The target is the rod shape-determining protein RodA from Neisseria: MKITENHLAEATSFFSSSQGILQIGEQTYSEPICWQDGKISIVPQATIGELNEQIFISAIEAAENHPEVIIIGTGAKQQFMHPKIAAALSTYGVGLECMNTASACRTLVLLQGEGRSTWAWLWP

The starting nanobody, numbered sequentially along its chain: QVQLQESGGGLVQAGGSLRVSCAASGRTSDLYLMAWFRQAPGKEREFLAAMSRRGGTLYGDSVRGRFTISRDYAKNSVDLQLDGLRPEDTAVYYCAASSRLEASEDEEDYDYWGQGTQVTVSS

The predicted pose of the binder on its target:
Amino acid sequence: MKITENHLAEATSFFSSSQGILQIGEQTYSEPICWQDGKISIVPQATIGELNEQIFISAIEAAENHPEVIIIGTGAKQQFMHPKIAAALSTYGVGLECMNTASACRTLVLLQGEGRSTWAWLWP
Amino acid sequence: QVQLQESGGGLVQAGGSLRVSCAASGRTSDLYLMAWFRQAPGKEREFLAAMSRRGGTLYGDSVRGRFTISRDYAKNSVDLQLDGLRPEDTAVYYCAASSRLEASEDEEDYDYWGQGTQVTVSS
Repeated sequence: MKITENHLAEATSFFSSSQGILQIGEQTYSEPICWQDGKISIVPQATIGELNEQIFISAIEAAENHPEVIIIGTGAKQQFMHPKIAAALSTYGVGLECMNTASACRTLVLLQGEGRSTWAWLWP
Repeated sequence: QVQLQESGGGLVQAGGSLRVSCAASGRTSDLYLMAWFRQAPGKEREFLAAMSRRGGTLYGDSVRGRFTISRDYAKNSVDLQLDGLRPEDTAVYYCAASSRLEASEDEEDYDYWGQGTQVTVSS
């Protein structure tokens, strides 16, 4: 049920980012969001500098299943997160990958094609 | 050490098709992404498509619908099927690989490169 016959009319990626706007499916967002295997929620942290490992651990412990990987889209330019965040997530068997948000969207498209469980925090 | 070898380039008439293949050898167990780029004379390298080790795919906007990336398990290669070729598709086609999860369109994010295979589309 995946590929439609009218593929020329459906040339848009499911995840994309341009000029501070996220597009996920048919919806757009101008604020940070969290994607958890199809569930979208608003991220209250305005910048990635407000993140710590407890935010991710709390989400993992509240969820029925752990993701294989968490993707962080850091905005227009790649920003770095403190290594202790990745270290903490690795104790749950969860990978952490940070990249600019355009790359994060492209990576999420690729990961959806793999079928692996993926969460993302994306700053437009 | 990883070595990438492209093959399948050549001369084809406009409207035709061609398949280019990329074989990886050496310490390939660490590779996650394999990608195809091209570079026309006087232009920057352009991302075309990528495939992950687990079968995920990503296409560049300019070639979506015309080019198809796939894995050939019999040849142990990652191939790019080029359909509906036009003279402006004339370029050197490069295979690239990375151990990183990031599906980047930037050539600087790929660790390994082949020498390229020439595709020439005549009008």

All structures and changes in binding described here were predicted, and none was measured.

The first mutant combined R54K in CDR2 with E102Q in CDR3 and was less likely to bind, by the model. The binder's Arg54 had formed a salt bridge with target Glu68 and lain against Glu114 and Arg116. Lysine kept the Glu114 contact and stayed near the like-charged Arg116, but lost the bridge. The binder's Gln102 still touched target Met99 but lacked the glutamate's hydrogen bond to Ser103. Either loss could have mattered.

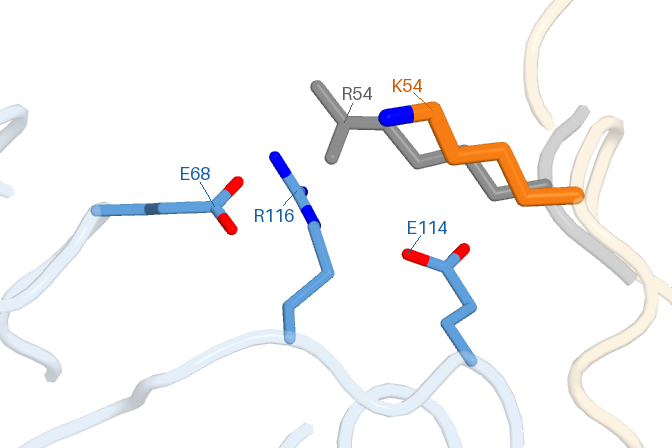
R54K with target Glu68, Glu114 and Arg116, showing the old side chain in gray, the new one in orange and the target's residues in blue. Only one of the repeated predictions is pictured each time, with dashes for its possible hydrogen bonds; only those that persist from model to model count as bonds in the text.

L58G with L101F gave a large predicted loss. The binder's Leu58, in CDR2, had rested on Arg106 and Val109 of a target helix, while its Leu101, in CDR3, met Glu97 and Leu111. The mutant could not be placed reliably on the target. Glycine removes a side chain and phenylalanine needs more room than leucine, but their effects could not be separated.

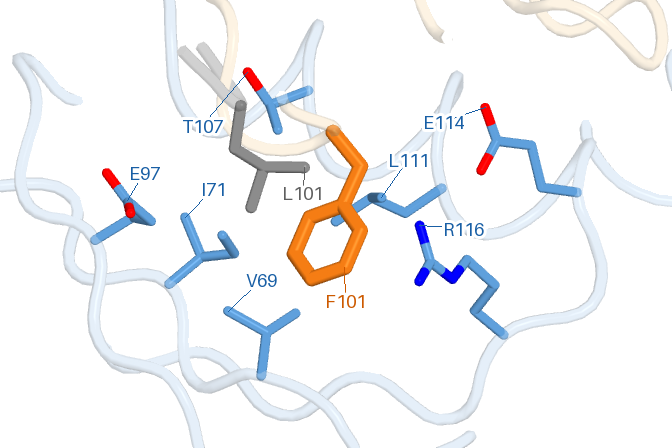
L101F among target Val69, Ile71, Glu97, Thr107, Leu111, Glu114 and Arg116.

The pairing of L58V and E105R was predicted to be highly damaging. Both original binder residues had touched target Arg106, and the mutant had no dependable binding geometry. Plausibly, the arginine introduced in CDR3 repelled Arg106, or the shorter valine failed to span the surface that leucine had covered.

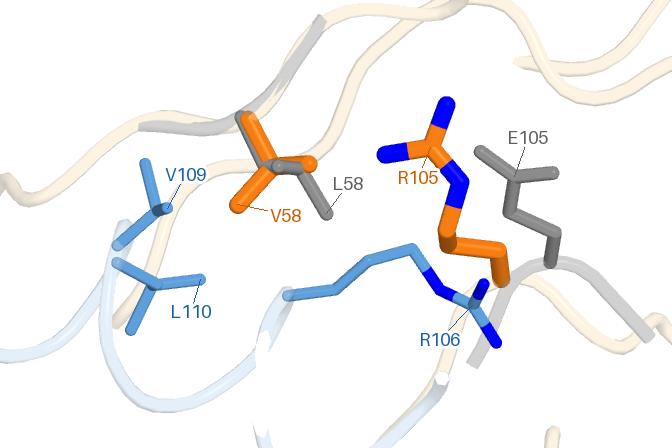
E105R and L58V laid onto the earlier design's pose, with target Arg106, Val109 and Leu110.

G56A together with E105Q was predicted to be deleterious. In the binder's CDR2, Gly56 had only grazed target Leu110, Gly113 and Glu114, and alanine pressed against them more fully. Gln105 remained on target Arg106, now without a complementary charge. Elsewhere, the binder's Tyr32 lost its hydrogen bond to Arg116, and its Leu58 came off Val109. The added methyl may have crowded the helix, though the missing charge could also explain the result.

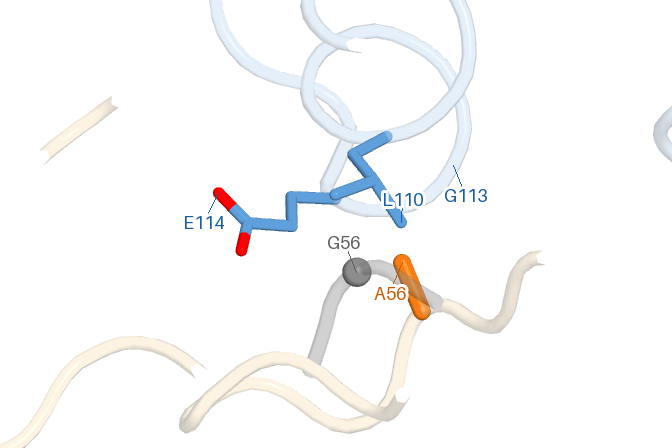
G56A beside target Leu110, Gly113 and Glu114.

A103V, in CDR3, brought a large predicted gain. The binder's Ala103 had sat against target Arg106 and Thr107, hydrogen bonding to them through its backbone. Valine preserved all of this and also reached target Leu110. The binder's Leu58 picked up Leu110 too, while its Tyr32 let go of it. The small branched side chain probably filled a hydrophobic gap without displacing the backbone. This mutant became the running best.

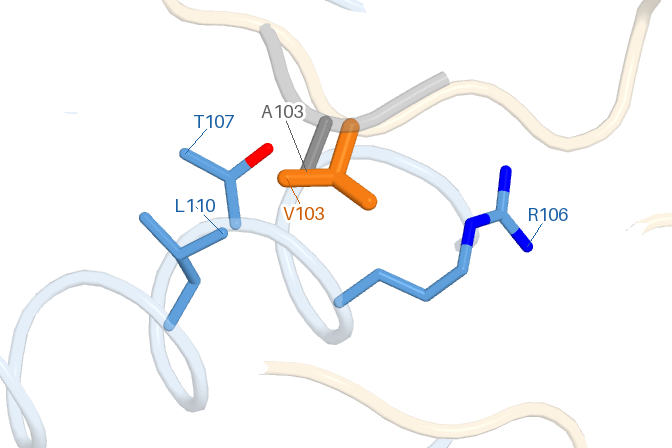
A103V with target Arg106, Thr107 and Leu110.

With T57D and S104R added to the Val103 design, the nanobody was far less likely to bind, by the model. Binder position 57, in CDR2, stayed at the fringe of target Val109 and Leu110. Arg104, in CDR3, brushed target Ser103 and Arg106 as serine had, and also skimmed Gln78. The binder's Leu58 lost Leu110, and its Glu105 lost the salt bridge it made with Arg106 in the running best. A new positive charge near Arg106 may have upset that pairing, although Asp57 could have contributed.

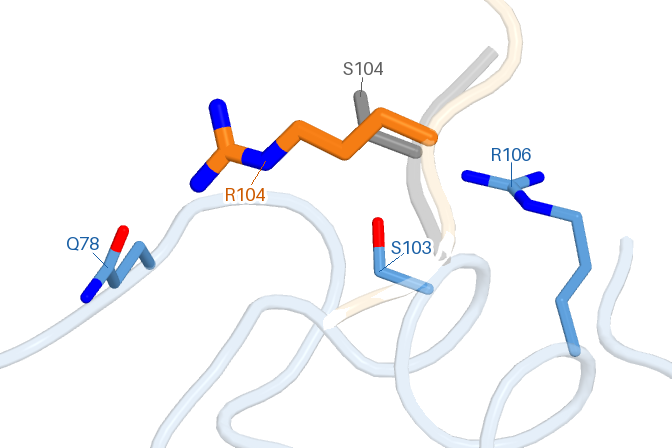
S104R near target Gln78, Ser103 and Arg106.

Combining R54K with V103H was predicted to be strongly deleterious. No credible complex emerged to compare with the running best, in which the binder's Arg54 bridged to target Glu68 and its Val103 nestled against Arg106, Thr107 and Leu110. Histidine may be too large and polar for that spot, but Lys54 had already appeared in a losing mutant and might share the blame.

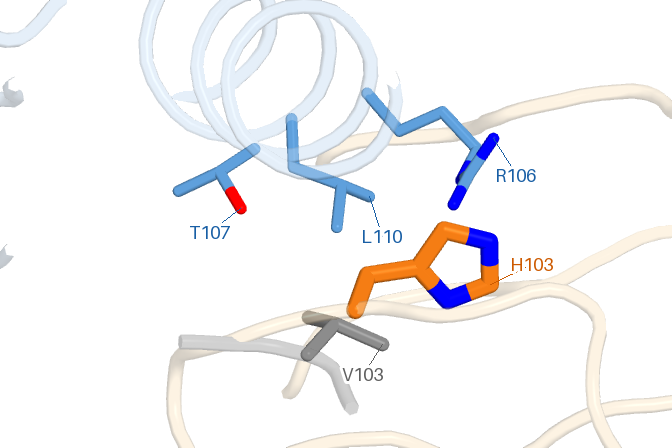
V103H with target Arg106, Thr107 and Leu110.

E102I on its own produced a large predicted loss. Isoleucine kept the binder's contact with target Met99, but neither touched Ser103 nor hydrogen bonded to it, as glutamate had. In CDR2, the binder's Ser52 also slipped off Leu110. In this background, a hydrophobic side chain apparently could not make up for losing hold of target Ser103.

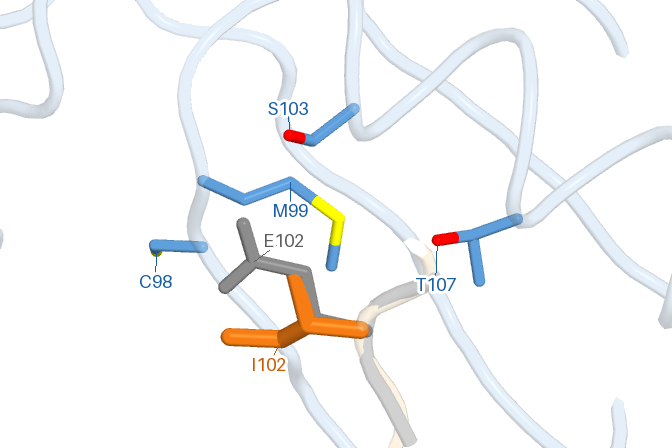
E102I with target Cys98, Met99, Ser103 and Thr107.

L58K was predicted to be severely damaging. The binder's leucine had covered target Arg106, Val109 and Leu110, whereas the lysine mutant found no convincing placement. A positive charge would be expected to sit poorly between an arginine and hydrophobic side chains.

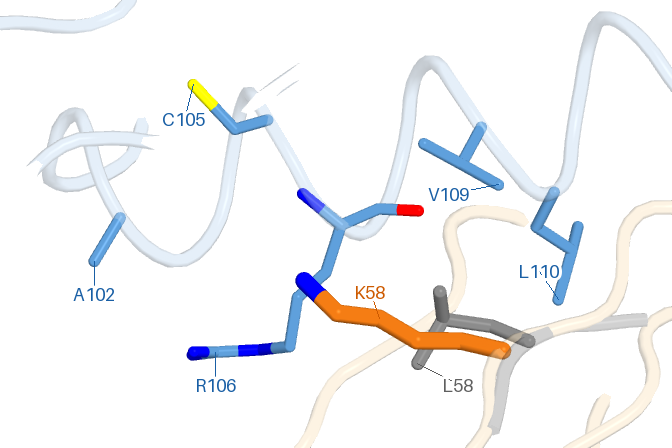
L58K laid onto the earlier design's pose, with target Ala102, Cys105, Arg106, Val109 and Leu110.

The CDR2 mutation S52T left the nanobody much less likely to bind, by the model. The binder's Ser52 had lain against target Leu110 and hydrogen bonded to Glu114. Threonine keeps the hydroxyl, yet the mutant's position on the target was uncertain. The site may simply have no room for an extra methyl.

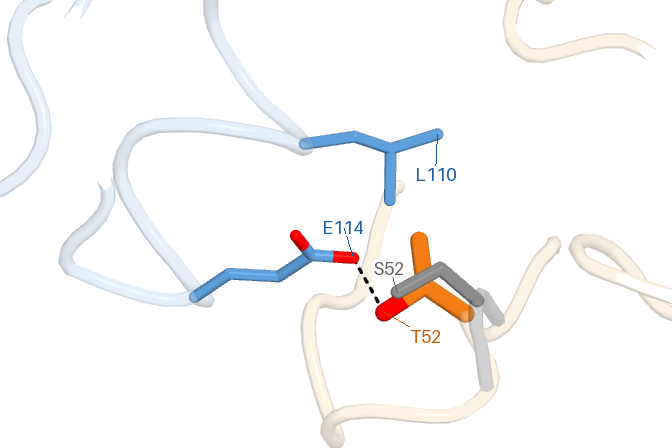
S52T beside target Leu110 and Glu114.

For V103S, the predicted loss was large. The binder's serine kept the contact and backbone hydrogen bond with target Thr107, but gave up valine's interactions with Arg106 and Leu110. The binder's Tyr32 returned to Leu110, while its Leu58 left that residue and its Leu101 lost Thr107 and Leu111. This suggested that a compact nonpolar side chain at binder position 103 helps seat its neighbors as well.

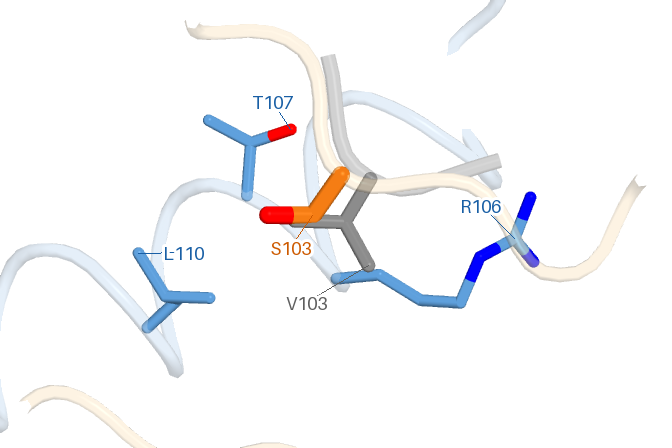
V103S with target Arg106, Thr107 and Leu110.

L33G, in CDR1, was predicted to be highly deleterious. The binder's Leu33 made only glancing contact with target Leu110 in the running best, yet the mutant could not be docked with any certainty. So small a contact hardly explains this, and the leucine may instead support the nanobody's own loops.

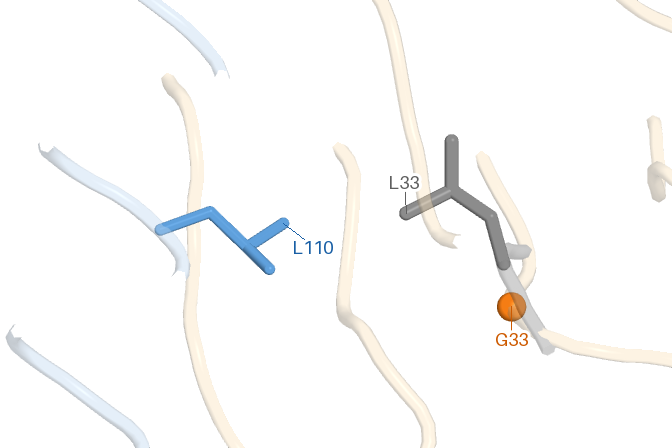
L33G laid onto the earlier design's pose, with target Leu110.

E102L also led to a large predicted loss. Like isoleucine, the binder's new leucine stayed on target Met99 but lost the contact and hydrogen bond with Ser103. Its neighbor Leu101 gained target Val69, while the binder's Leu58 lost Leu110. Again, nonpolar contact with Met99 seemed insufficient in this background.

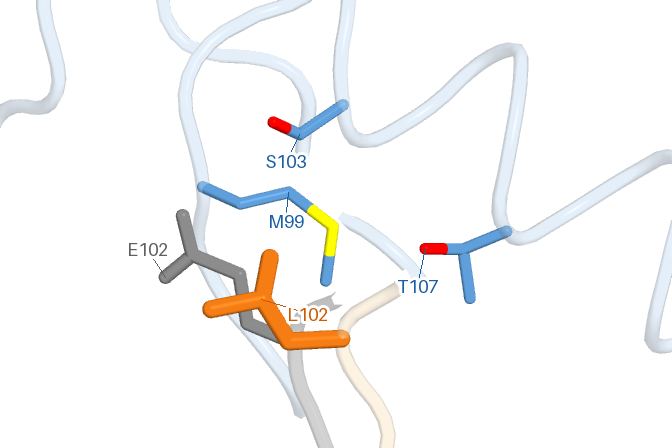
E102L with target Met99, Ser103 and Thr107.

The mutant carrying G56D and L101F was far less likely to bind, by the model, and had no well-defined complex. Aspartate in place of the binder's Gly56 would bring bulk and negative charge close to target Glu114. Phenylalanine would have to fit where the binder's Leu101 met Glu97, Thr107 and Leu111. Both Phe101 mutants had fared badly, but each carried another suspect mutation.

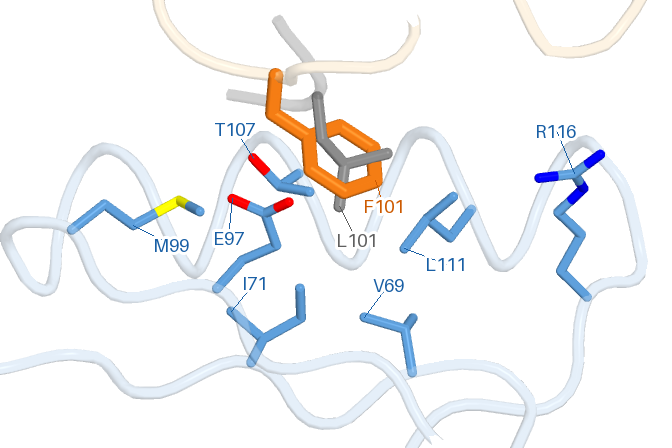
L101F among target Val69, Ile71, Glu97, Met99, Thr107, Leu111 and Arg116.

T57I was predicted to be neutral. Threonine and isoleucine alike only skirted target Val109 and Leu110, so this binder position probably lay too far out for added hydrophobicity to help. The running best remained the A103V mutant.

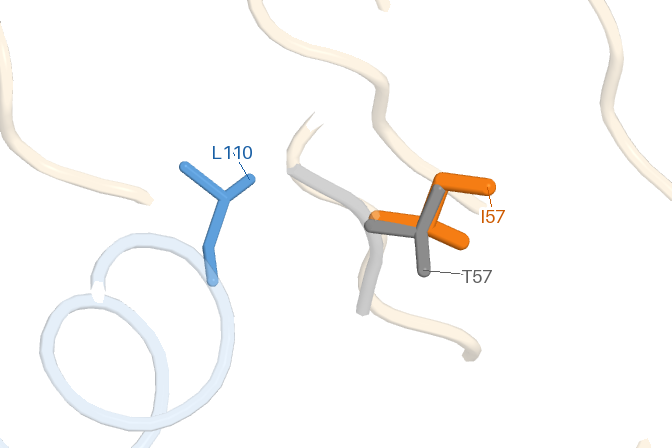
T57I near target Leu110.

L58F with E105D was predicted to be beneficial. The binder's Phe58 lay on target Arg106 and Val109, without leucine's contact to Leu110, and its Asp105 kept the packing and salt bridge with Arg106. The binder's Leu101 lost Thr107. Since no new contact appeared, the list of partners does not explain the gain. An aromatic ring can sit well against arginine, and a shorter acid may hold a salt bridge with less flexibility, but neither mutation was tested alone. Both were carried forward with Val103 as the running best.

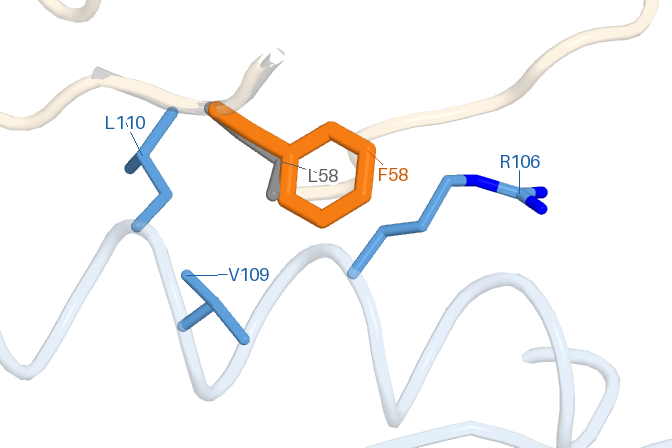
L58F with target Arg106, Val109 and Leu110, the old binder laid onto the new pose.

On that background, E102I together with E108S was predicted to be tolerated, with essentially no change. This time the binder's Ile102 touched both target Met99 and Ser103, though without the hydrogen bond. Binder position 108, in CDR3, had no consistent target contact before or after. The binder's Phe58 gained Leu110 and its Arg100 hydrogen bonded to the backbone of Cys98, while its Tyr32 lost its hydrogen bonds to Glu114 and Arg116. The cost of replacing Glu102 therefore seemed to depend on context, whether through Ser108 or the altered background. Neither mutation was kept.

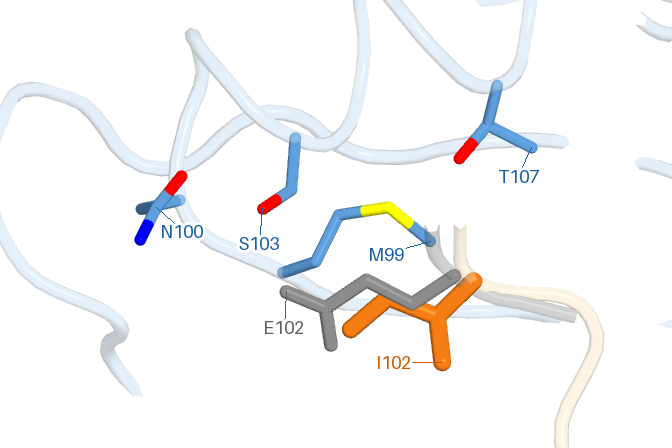
E102I with target Met99, Asn100, Ser103 and Thr107.

S104W was predicted to be very damaging. The binder's serine had made only light contact with target Ser103 and Arg106. Tryptophan packed against Ser103, but the nanobody shifted on the target, its Leu101 leaving Leu111 and its Glu102 losing both contact and hydrogen bond with Ser103. The bulky ring probably pushed CDR3 out of place.

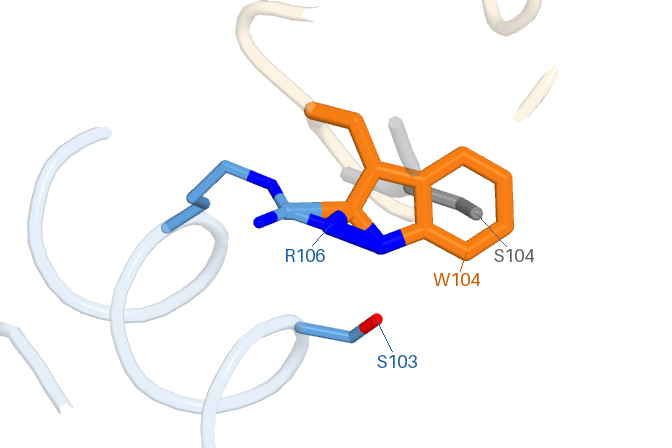
S104W beside target Ser103 and Arg106.

The best design overall carried L58F, A103V and E105D. It had a confidently modelled interface and a large predicted gain over the start.

Its sequence: QVQLQESGGGLVQAGGSLRVSCAASGRTSDLYLMAWFRQAPGKEREFLAAMSRRGGTFYGDSVRGRFTISRDYAKNSVDLQLDGLRPEDTAVYYCAASSRLEVSDDEEDYDYWGQGTQVTVSS

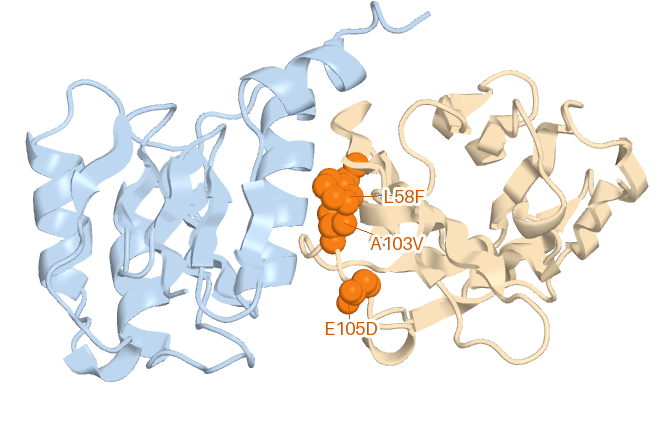
The whole final complex, with the target in pale blue, the binder in pale orange and the side chains that differ from the start as orange spheres.

The predictions favor a binder that fits closely along the target helix running from Ser103 to Glu114. The clearest preference is for a compact hydrophobic residue at binder position 103, where valine reaches target Leu110 while its backbone bonds to Arg106 and Thr107. Around target Arg106, they favor a large nonpolar residue at binder position 58 and an acid at 105, with phenylalanine and aspartate the best pair tried.

Toward the end of that helix, the favored binder keeps a small Ser52 hydrogen bonded to target Glu114, Tyr32 bonded to Glu114 and Arg116, and Arg54 paired with Glu68. In CDR3 it keeps Leu101 against target Glu97 and Leu111, and Glu102 against Met99 and Ser103 is the safer choice, although isoleucine was tolerated in one setting.

The predictions argue against positive charge near target Arg106, serine at binder position 103, extra bulk at 52 or 104, and stripping the side chain from Leu33. Enlarging Gly56 or Leu101 also looks unfavorable, though that evidence comes only from paired mutations.